Mutating a nanobody against a DUF1330 domain-containing protein

The site on this bacterial DUF1330 domain-containing protein posed a problem of mixed chemistry. Nonpolar side chains on a helix and a strand lay among arginines, acidic residues and a glycine-containing loop, so a binder had to cover hydrophobic surface while accommodating the charges and backbone groups around it.

Target sequence: MAAYVIGIVRIRDPERYMQEYVPLSGPSVEQYGGRFLARGGAHEVLEGDLGADRVVIIEFDDVEAAQRWWSSPEYEAAKAKRRGASEANFFLVEGVSKLG

Starting nanobody, numbered sequentially along the chain rather than by an antibody scheme: QVQLVESGGGLVQAGGSLRLSCAASGYTSGINIMGWYRQAPGKERELVAGINVGGGRTYYADSVKGRFTISRDNAKNTVYLQMNSLKPEDTAVYYCAALKDGPDISFYWGQGTQVTVSS

This is the structural model for those sequences.
Amino acid sequence: MAAYVIGIVRIRDPERYMQEYVPLSGPSVEQYGGRFLARGGAHEVLEGDLGADRVVIIEFDDVEAAQRWWSSPEYEAAKAKRRGASEANFFLVEGVSKLG
Amino acid sequence: QVQLVESGGGLVQAGGSLRLSCAASGYTSGINIMGWYRQAPGKERELVAGINVGGGRTYYADSVKGRFTISRDNAKNTVYLQMNSLKPEDTAVYYCAALKDGPDISFYWGQGTQVTVSS
């Protein structure tokens, strides 16, 4: 079953985020087989208060692939840069079976 | 393409006030954050204040907190920096900046406006 990593990002230093984090994070996702389904596109709050500047959705083949990426040396390097420039909530959710 | 044009810089005595403006034009759809950076002689450029254009959330550097206020006029794609209780240490070139998000993320700078605070 596919797995989805969802990022809800509040950017504190846009220059550092764009210059330091983004160039590392994109390649790390691709290297570990992730596919961006949403990457900072326009979003609309339909109910509640999300408080996000940027929303990211990444699809992986399964939960284990997502976890390998999340803890990978490549993403750990990117994660360190993101923390200096933003606050974020990231979570992993397992998708539904198309066969079941 | 996004173009950012600053105005409102100048010379002011310590304790005084200035209001900077930055107008965004061009393909502005997708701008989600606008803000101000500054660079003093011999120093690295630093973030001063930022505003989320959707929700109005603001952020300030500690050195300006309580003295500077960022605000936005949504109808005009314009952000303002009200600078009160100015100090000689605030002397710098102030740059407007915008983060445009979407299929590709991009970051834009204005040309800068000089602020000089005399003692």

Nothing here was measured; all structures and binding effects were computational predictions. Each variant was built on, and compared with, the best design so far, called the working design. All mutations were in the binder.

The first variant was Y59T, in CDR2, where Tyr59 rested against target Arg12. It gave a predicted gain in affinity and became the working design. Threonine kept that contact, while binder Leu99 reached target Ile11 and binder Asn52 lost its hydrogen bond to target Asp53. The aromatic ring appeared dispensable, and removing it may have let the binder settle differently.

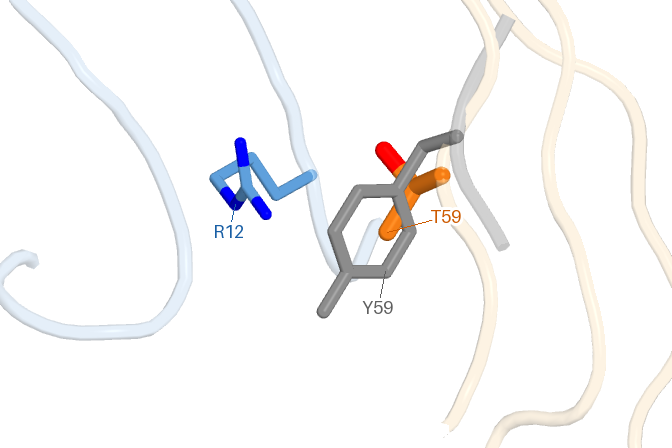
Y59T beside target Arg12, with the old side chain in gray, the new one in orange and the target in blue. Throughout, dashed lines are the polar contacts of just the one model drawn; the text counts only contacts that most of the models share.

I105L changed a CDR3 isoleucine that lay against target Tyr17, Met18 and Val22. It left the predicted hold on the target looser and was dropped. Leucine kept Met18 and Val22 but missed Tyr17, suggesting that shape mattered even between equally hydrophobic isomers.

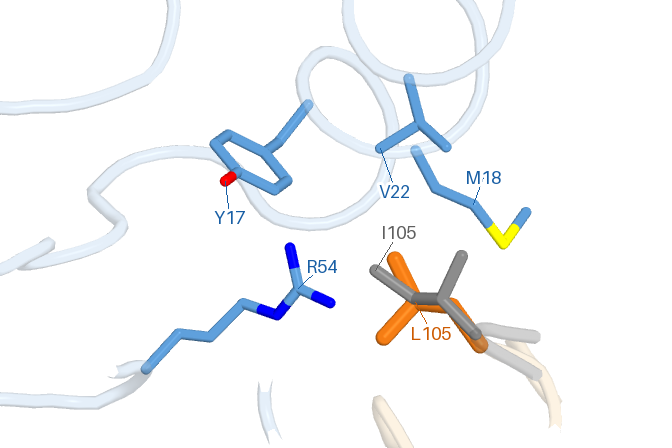
I105L with target Tyr17, Met18, Val22 and Arg54.

G54R placed a side chain on a CDR2 glycine with no steady target contact. Of the two designs, the better predicted binder was the variant, which was carried forward. The arginine lay against target Ala42 and the Asn52 hydrogen bond returned, although Leu99 left Ile11 and binder Arg45 lost its salt bridge to target Glu15. Reaching additional surface plausibly outweighed those losses.

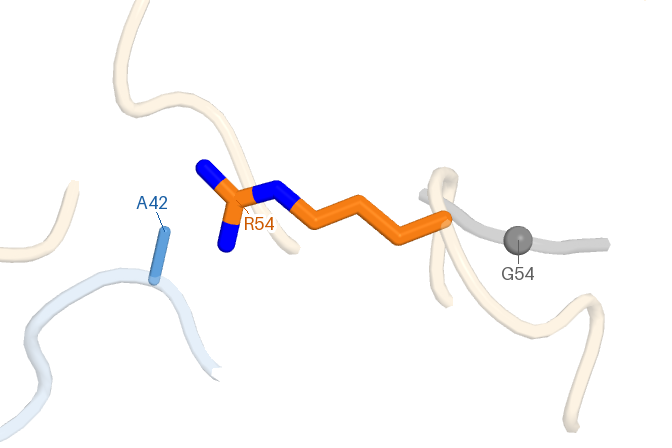
G54R near target Ala42, with the old binder laid onto the new pose.

I33S shortened a CDR1 residue that contacted target Ile11, Pro14 and Asp53. The result was a large loss in computed affinity. Serine still touched Ile11 and Pro14 but no longer Asp53, and binder Arg57 lost a hydrogen bond to the Ile11 backbone. New hydrogen bonds elsewhere apparently could not compensate for poorer nonpolar filling.

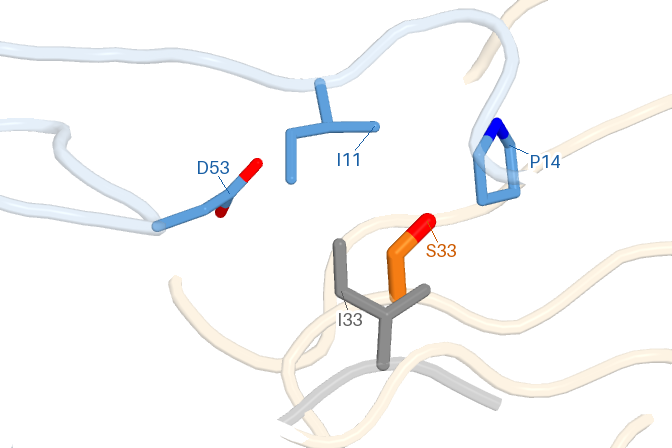
I33S with target Ile11, Pro14 and Asp53.

I33F/D101S/G102V altered Ile33 again, along with two CDR3 residues. Asp101 had touched target Gly40 and formed a salt bridge with target Arg54, while Gly102 had made a backbone-to-backbone hydrogen bond with Gly40. The predicted hold was far looser. The variant could not be placed reliably on the target, so crowding and loss of the charge pair remained only possible explanations.

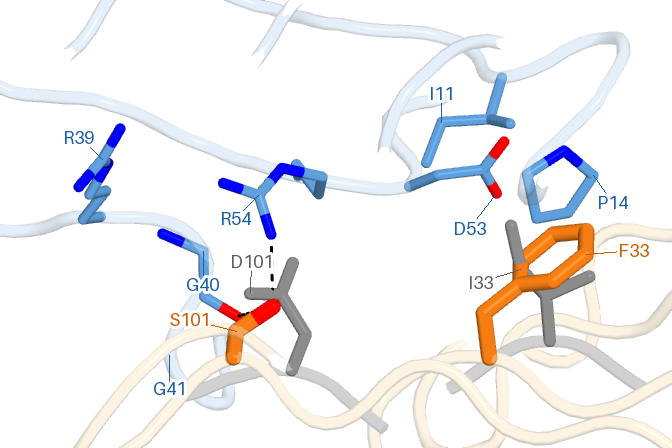
The D101S and I33F mutations with target Ile11, Pro14, Arg39, Gly40, Gly41, Asp53 and Arg54.

P103Y replaced a CDR3 proline that only grazed target Arg39. Neither design was the clearly better predicted binder, so proline stayed. Tyrosine lay against target Phe36 and Arg39, but the added contact brought no evident benefit.

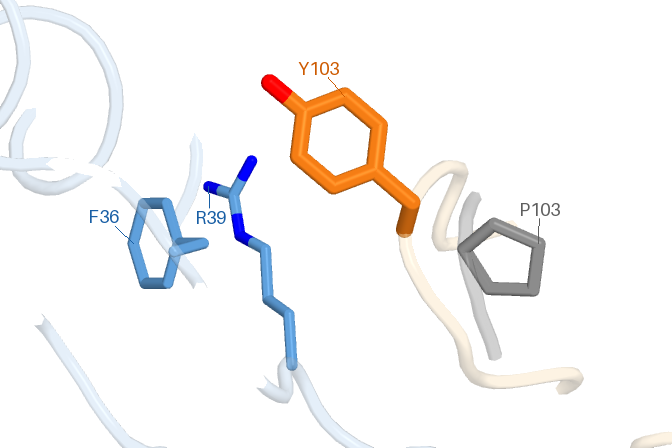
P103Y with target Phe36 and Arg39.

N52L/G102P/P103I changed the CDR2 asparagine bonded to target Asp53, the glycine bonded to target Gly40 and the proline near target Arg39. Predicted affinity fell sharply, and no dependable bound arrangement emerged. Leucine cannot hydrogen-bond through its side chain, and proline lacks a backbone NH and restricts loop shape, but the contributions could not be separated.

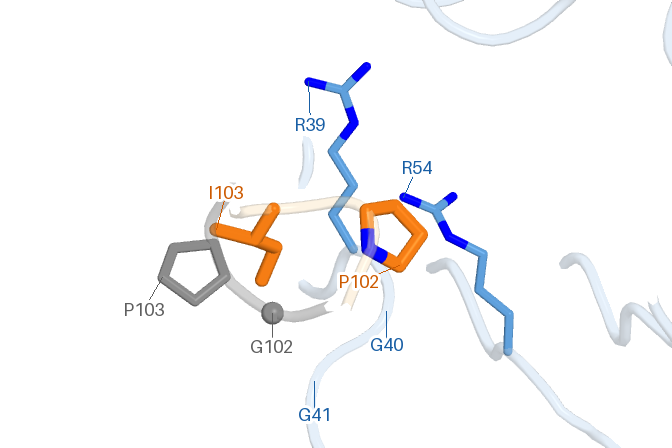
The G102P and P103I mutations near target Arg39, Gly40, Gly41 and Arg54, with the variant laid onto the earlier design's pose.

G55S modified another CDR2 glycine with no lasting target contact. It left the modelled hold about as it was and was not kept. Serine found no partner either, consistent with a position outside the interface.

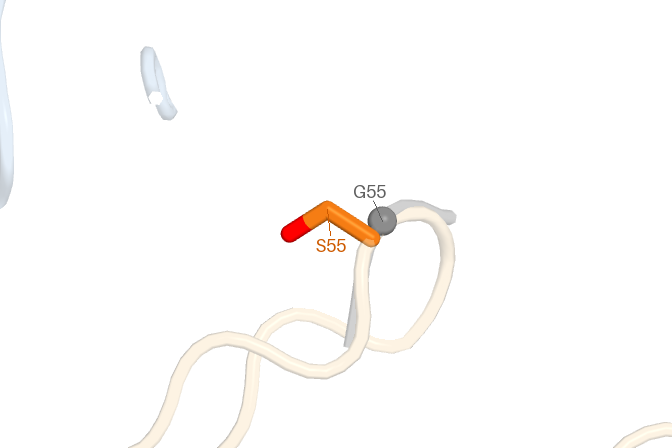
G55S, with no target residue close enough to be drawn.

R54N/L99M/I105L replaced binder Arg54, which touched target Ala42; Leu99 in CDR3, which touched target Pro14 and Met18; and Ile105, on target Tyr17, Met18 and Val22. The better predicted binder was the working design. Methionine added target Ile11, but asparagine made no steady contact, Leu105 again missed Tyr17, and Gly102 lost its bond to Gly40. I105L had already been unfavorable alone and may have contributed.

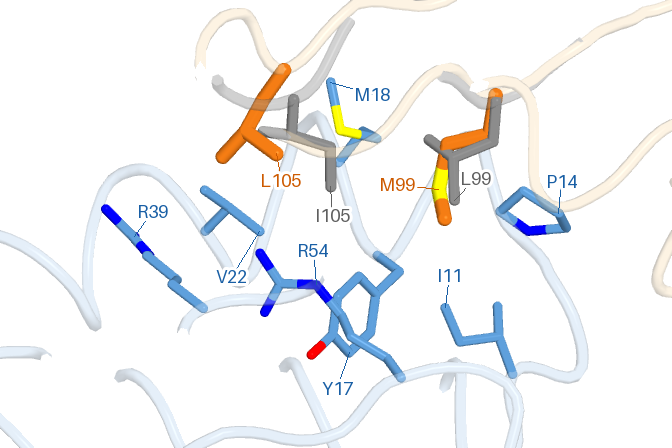
The I105L and L99M mutations with target Ile11, Pro14, Tyr17, Met18, Val22, Arg39 and Arg54.

N52K put a positive charge in place of the asparagine bonded to target Asp53. It produced a large predicted loss in affinity. Lysine did form a salt bridge with Asp53 and a hydrogen bond to the target Ile11 backbone. However, binder Ile33 lost Asp53, and binder Arg57 lost both target Arg10 and its own bond to Ile11. The long side chain seemed to gain its partners at its neighbors' expense.

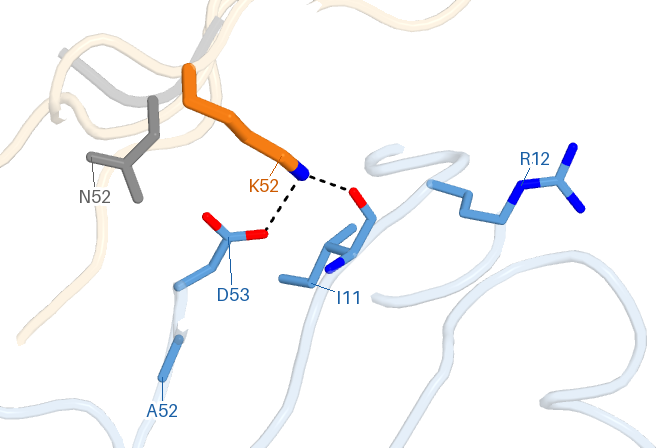
N52K with target Ile11, Arg12, Ala52 and Asp53.

G55S/L99M/I105Q combined changes at the noncontacting Gly55, at Leu99 on target Pro14 and Met18, and at Ile105 on target Tyr17, Met18 and Val22. The predicted hold became tighter, and all three mutations entered the working design. Ser55 remained unengaged, while Met99 added Ile11. Gln105 gave up Tyr17 but kept Met18 and Val22 and hydrogen-bonded to both the side chain and backbone of target Arg39. Binder Gly102 also bonded to the Arg39 backbone, and Asp101 reached Met18. Glutamine plausibly suited this border between nonpolar and polar surface, though this variant could not apportion credit.

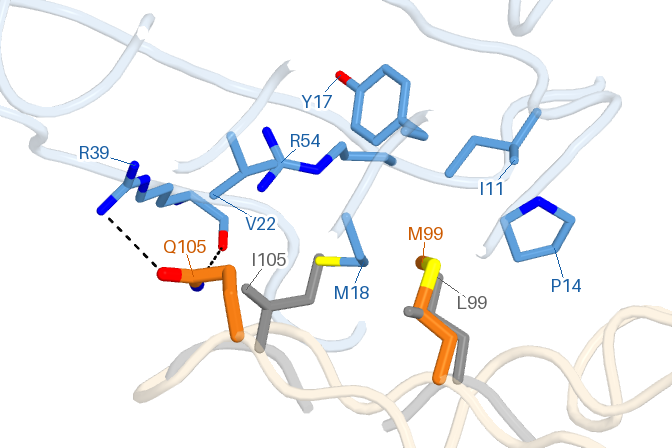
The I105Q and L99M mutations with target Ile11, Pro14, Tyr17, Met18, Val22, Arg39 and Arg54.

S106H enlarged a CDR3 serine that brushed target Met18. Neither design was predicted to bind clearly better, and serine was retained. Histidine was just as peripheral, and Gln105 lost its bond to the Arg39 backbone without evident cost.

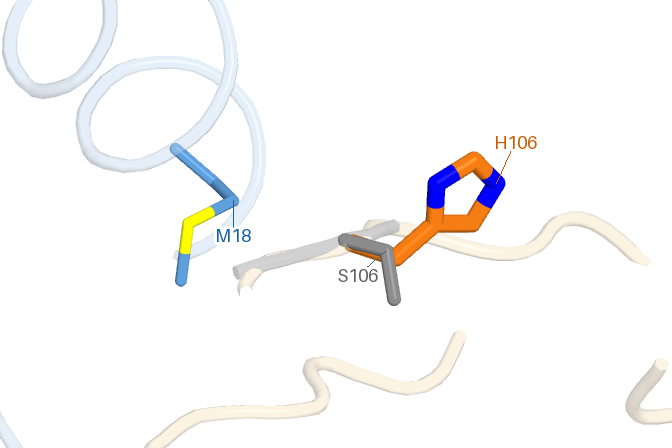
S106H beside target Met18.

I33Y/M99I/K100F changed Ile33, on target Ile11, Pro14 and Asp53; Met99, on target Ile11, Pro14 and Met18; and Lys100, which skimmed Met18. Computed affinity dropped steeply. Tyrosine kept the same partners, but Ile99 missed Ile11 and Phe100 made no steady contact. Binder Asp101 lost its close packing with target Met18, Gly40 and Arg54 and touched Ala42 instead, suggesting that CDR3 had shifted.

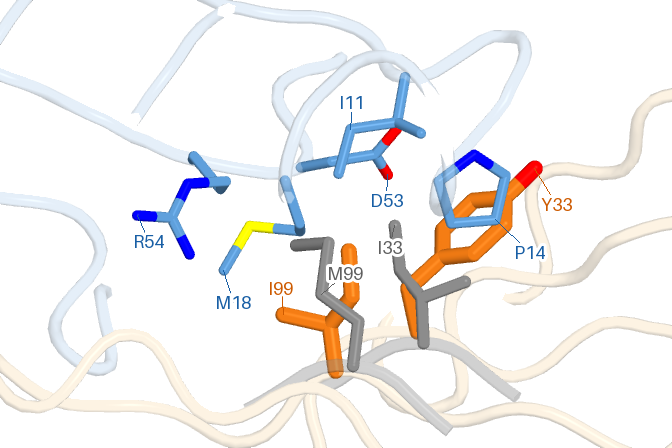
The I33Y and M99I mutations with target Ile11, Pro14, Met18, Asp53 and Arg54.

I33M/R57S/G102E altered Ile33 together with two well-connected residues. Arg57 in CDR2 had lain against target Arg10, bonded to the Ile11 backbone and formed a salt bridge with Asp53; Gly102 had bonded to the backbones of target Arg39 and Gly40. The predicted hold was looser. Met33 kept the isoleucine's partners, but Ser57 only grazed Arg10 and Asp53, and Glu102 touched target Gly41 without the backbone bonds. The lost polar links were a likely cause.

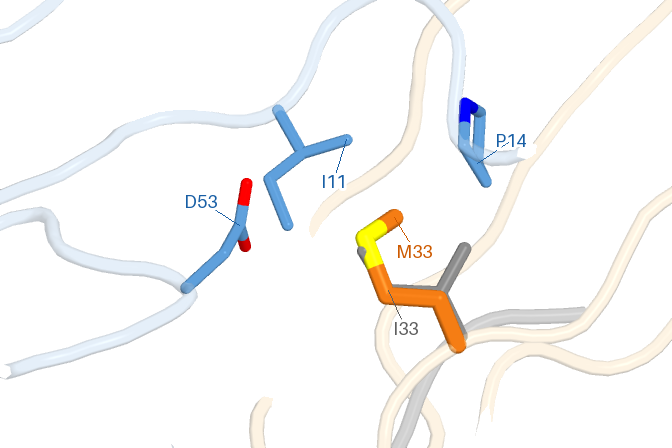
The I33M mutation with target Ile11, Pro14 and Asp53.

N52F exchanged the asparagine bonded to target Asp53 for an aromatic residue. The working design remained the better predicted binder. Phenylalanine touched target Ile11 and Asp53 but offered no hydrogen bond. Binder Ile33 lost Asp53, Thr59 lost target Arg12, and Arg57 came close to the like charge of target Arg10. As with lysine, bulk appeared to disturb the neighbors.

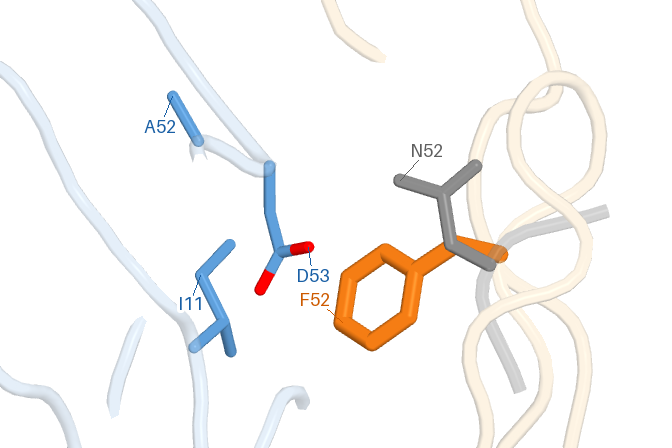
N52F with target Ile11, Ala52 and Asp53.

N32D/N52D/R54T changed Asn32 in CDR1, bonded to the target Asp53 backbone; Asn52, bonded to the same residue's side chain; and binder Arg54, on target Ala42. A large loss in affinity was predicted. Asp32 formed a salt bridge with target Arg54, but Asp52 sat close to the equally negative Asp53, Thr54 had no steady contact, and Gly102 lost its bond to Gly40. Repulsion probably contributed.

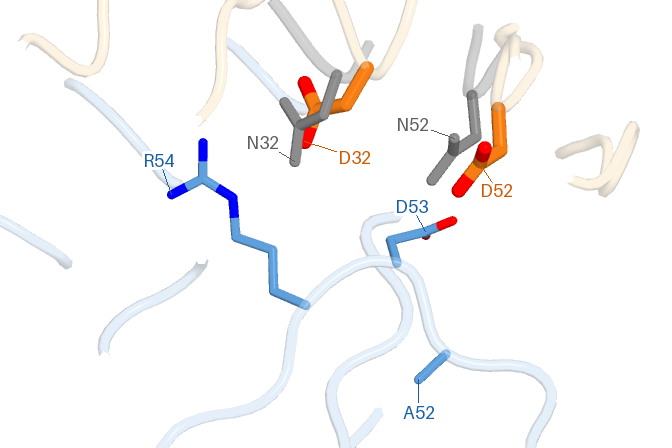
The N52D and N32D mutations with target Ala52, Asp53 and Arg54.

M99L restored the original leucine where methionine spanned target Ile11, Pro14 and Met18. It loosened the predicted hold, so methionine stayed. Leucine missed Ile11, while binder Asp101 lost Met18, Gly102 lost its Arg39 bond and Gln105 lost Val22. This single change showed that Met99 contributed in this background, perhaps because its long, flexible chain also helped seat CDR3.

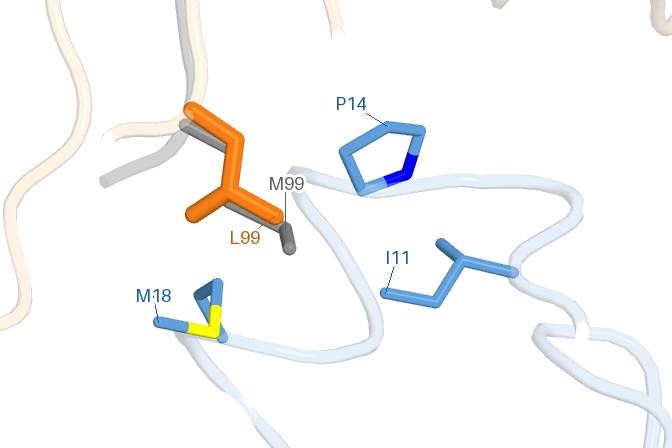
M99L with target Ile11, Pro14 and Met18.

R54I/M99V/F107H replaced binder Arg54 on target Ala42, Met99 on the Ile11, Pro14 and Met18 patch, and Phe107 in CDR3, which covered target Pro14, Glu15 and Met18. The working design was by far the better predicted binder. Ile54 made no steady contact, Val99 kept only Met18, and His107 traded the phenylalanine's packing for a hydrogen bond to target Gln19. Gly102 and Gln105 also lost their bonds to Arg39. Stripping nonpolar cover from the helix was probably costly.

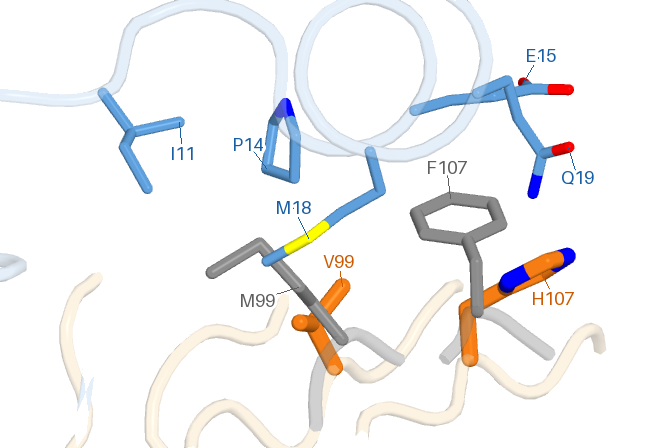
The F107H and M99V mutations with target Ile11, Pro14, Glu15, Met18 and Gln19.

The best design overall carried G54R/G55S/Y59T/L99M/I105Q. It was predicted to bind far better than the starting nanobody, with a confidently modelled interface.

Final sequence: QVQLVESGGGLVQAGGSLRLSCAASGYTSGINIMGWYRQAPGKERELVAGINVRSGRTTYADSVKGRFTISRDNAKNTVYLQMNSLKPEDTAVYYCAAMKDGPDQSFYWGQGTQVTVSS

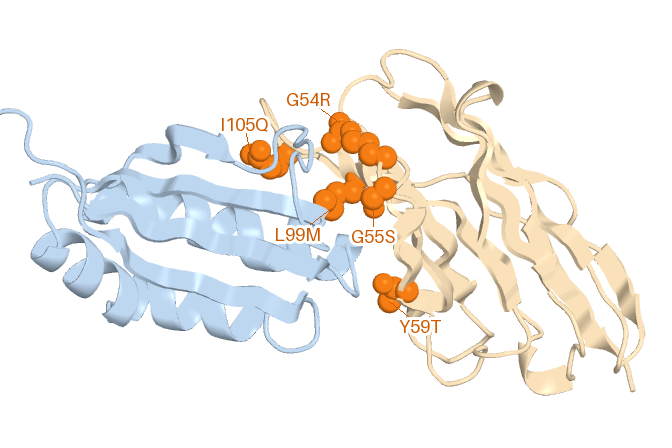
The whole final complex, with the target in pale blue, the binder in pale orange and side chains that differ from the start as orange spheres.

For this target, the predictions favored well-fitted nonpolar cover over Ile11, Pro14 and Met18, supplied by binder Ile33, Met99 and Phe107. Around target Asp53 they favored a compact, neutral hydrogen-bonding residue at binder position 52, accompanied by Asn32 and Arg57. Binder Arg54 reached target Ala42, and threonine was preferred to tyrosine at 59. In CDR3, the best design paired Asp101 with target Arg54, used the Gly102 backbone against target Arg39 and Gly40, and bridged the helix and Arg39 with Gln105, although none of these three was tested alone. Framework Tyr37, Leu47 and Trp109 met target Asp13 or Glu15 but were never varied.

The predictions argued against serine at binder position 33, bulk or charge at 52 and shorter branched residues at 99. Every variant that replaced Gly102 or binder Arg54 also fared worse, though always alongside other mutations. The single changes at 55, 103 and 106 made little difference, and a new contact or salt bridge did not ensure better predicted binding, especially when it displaced existing ones.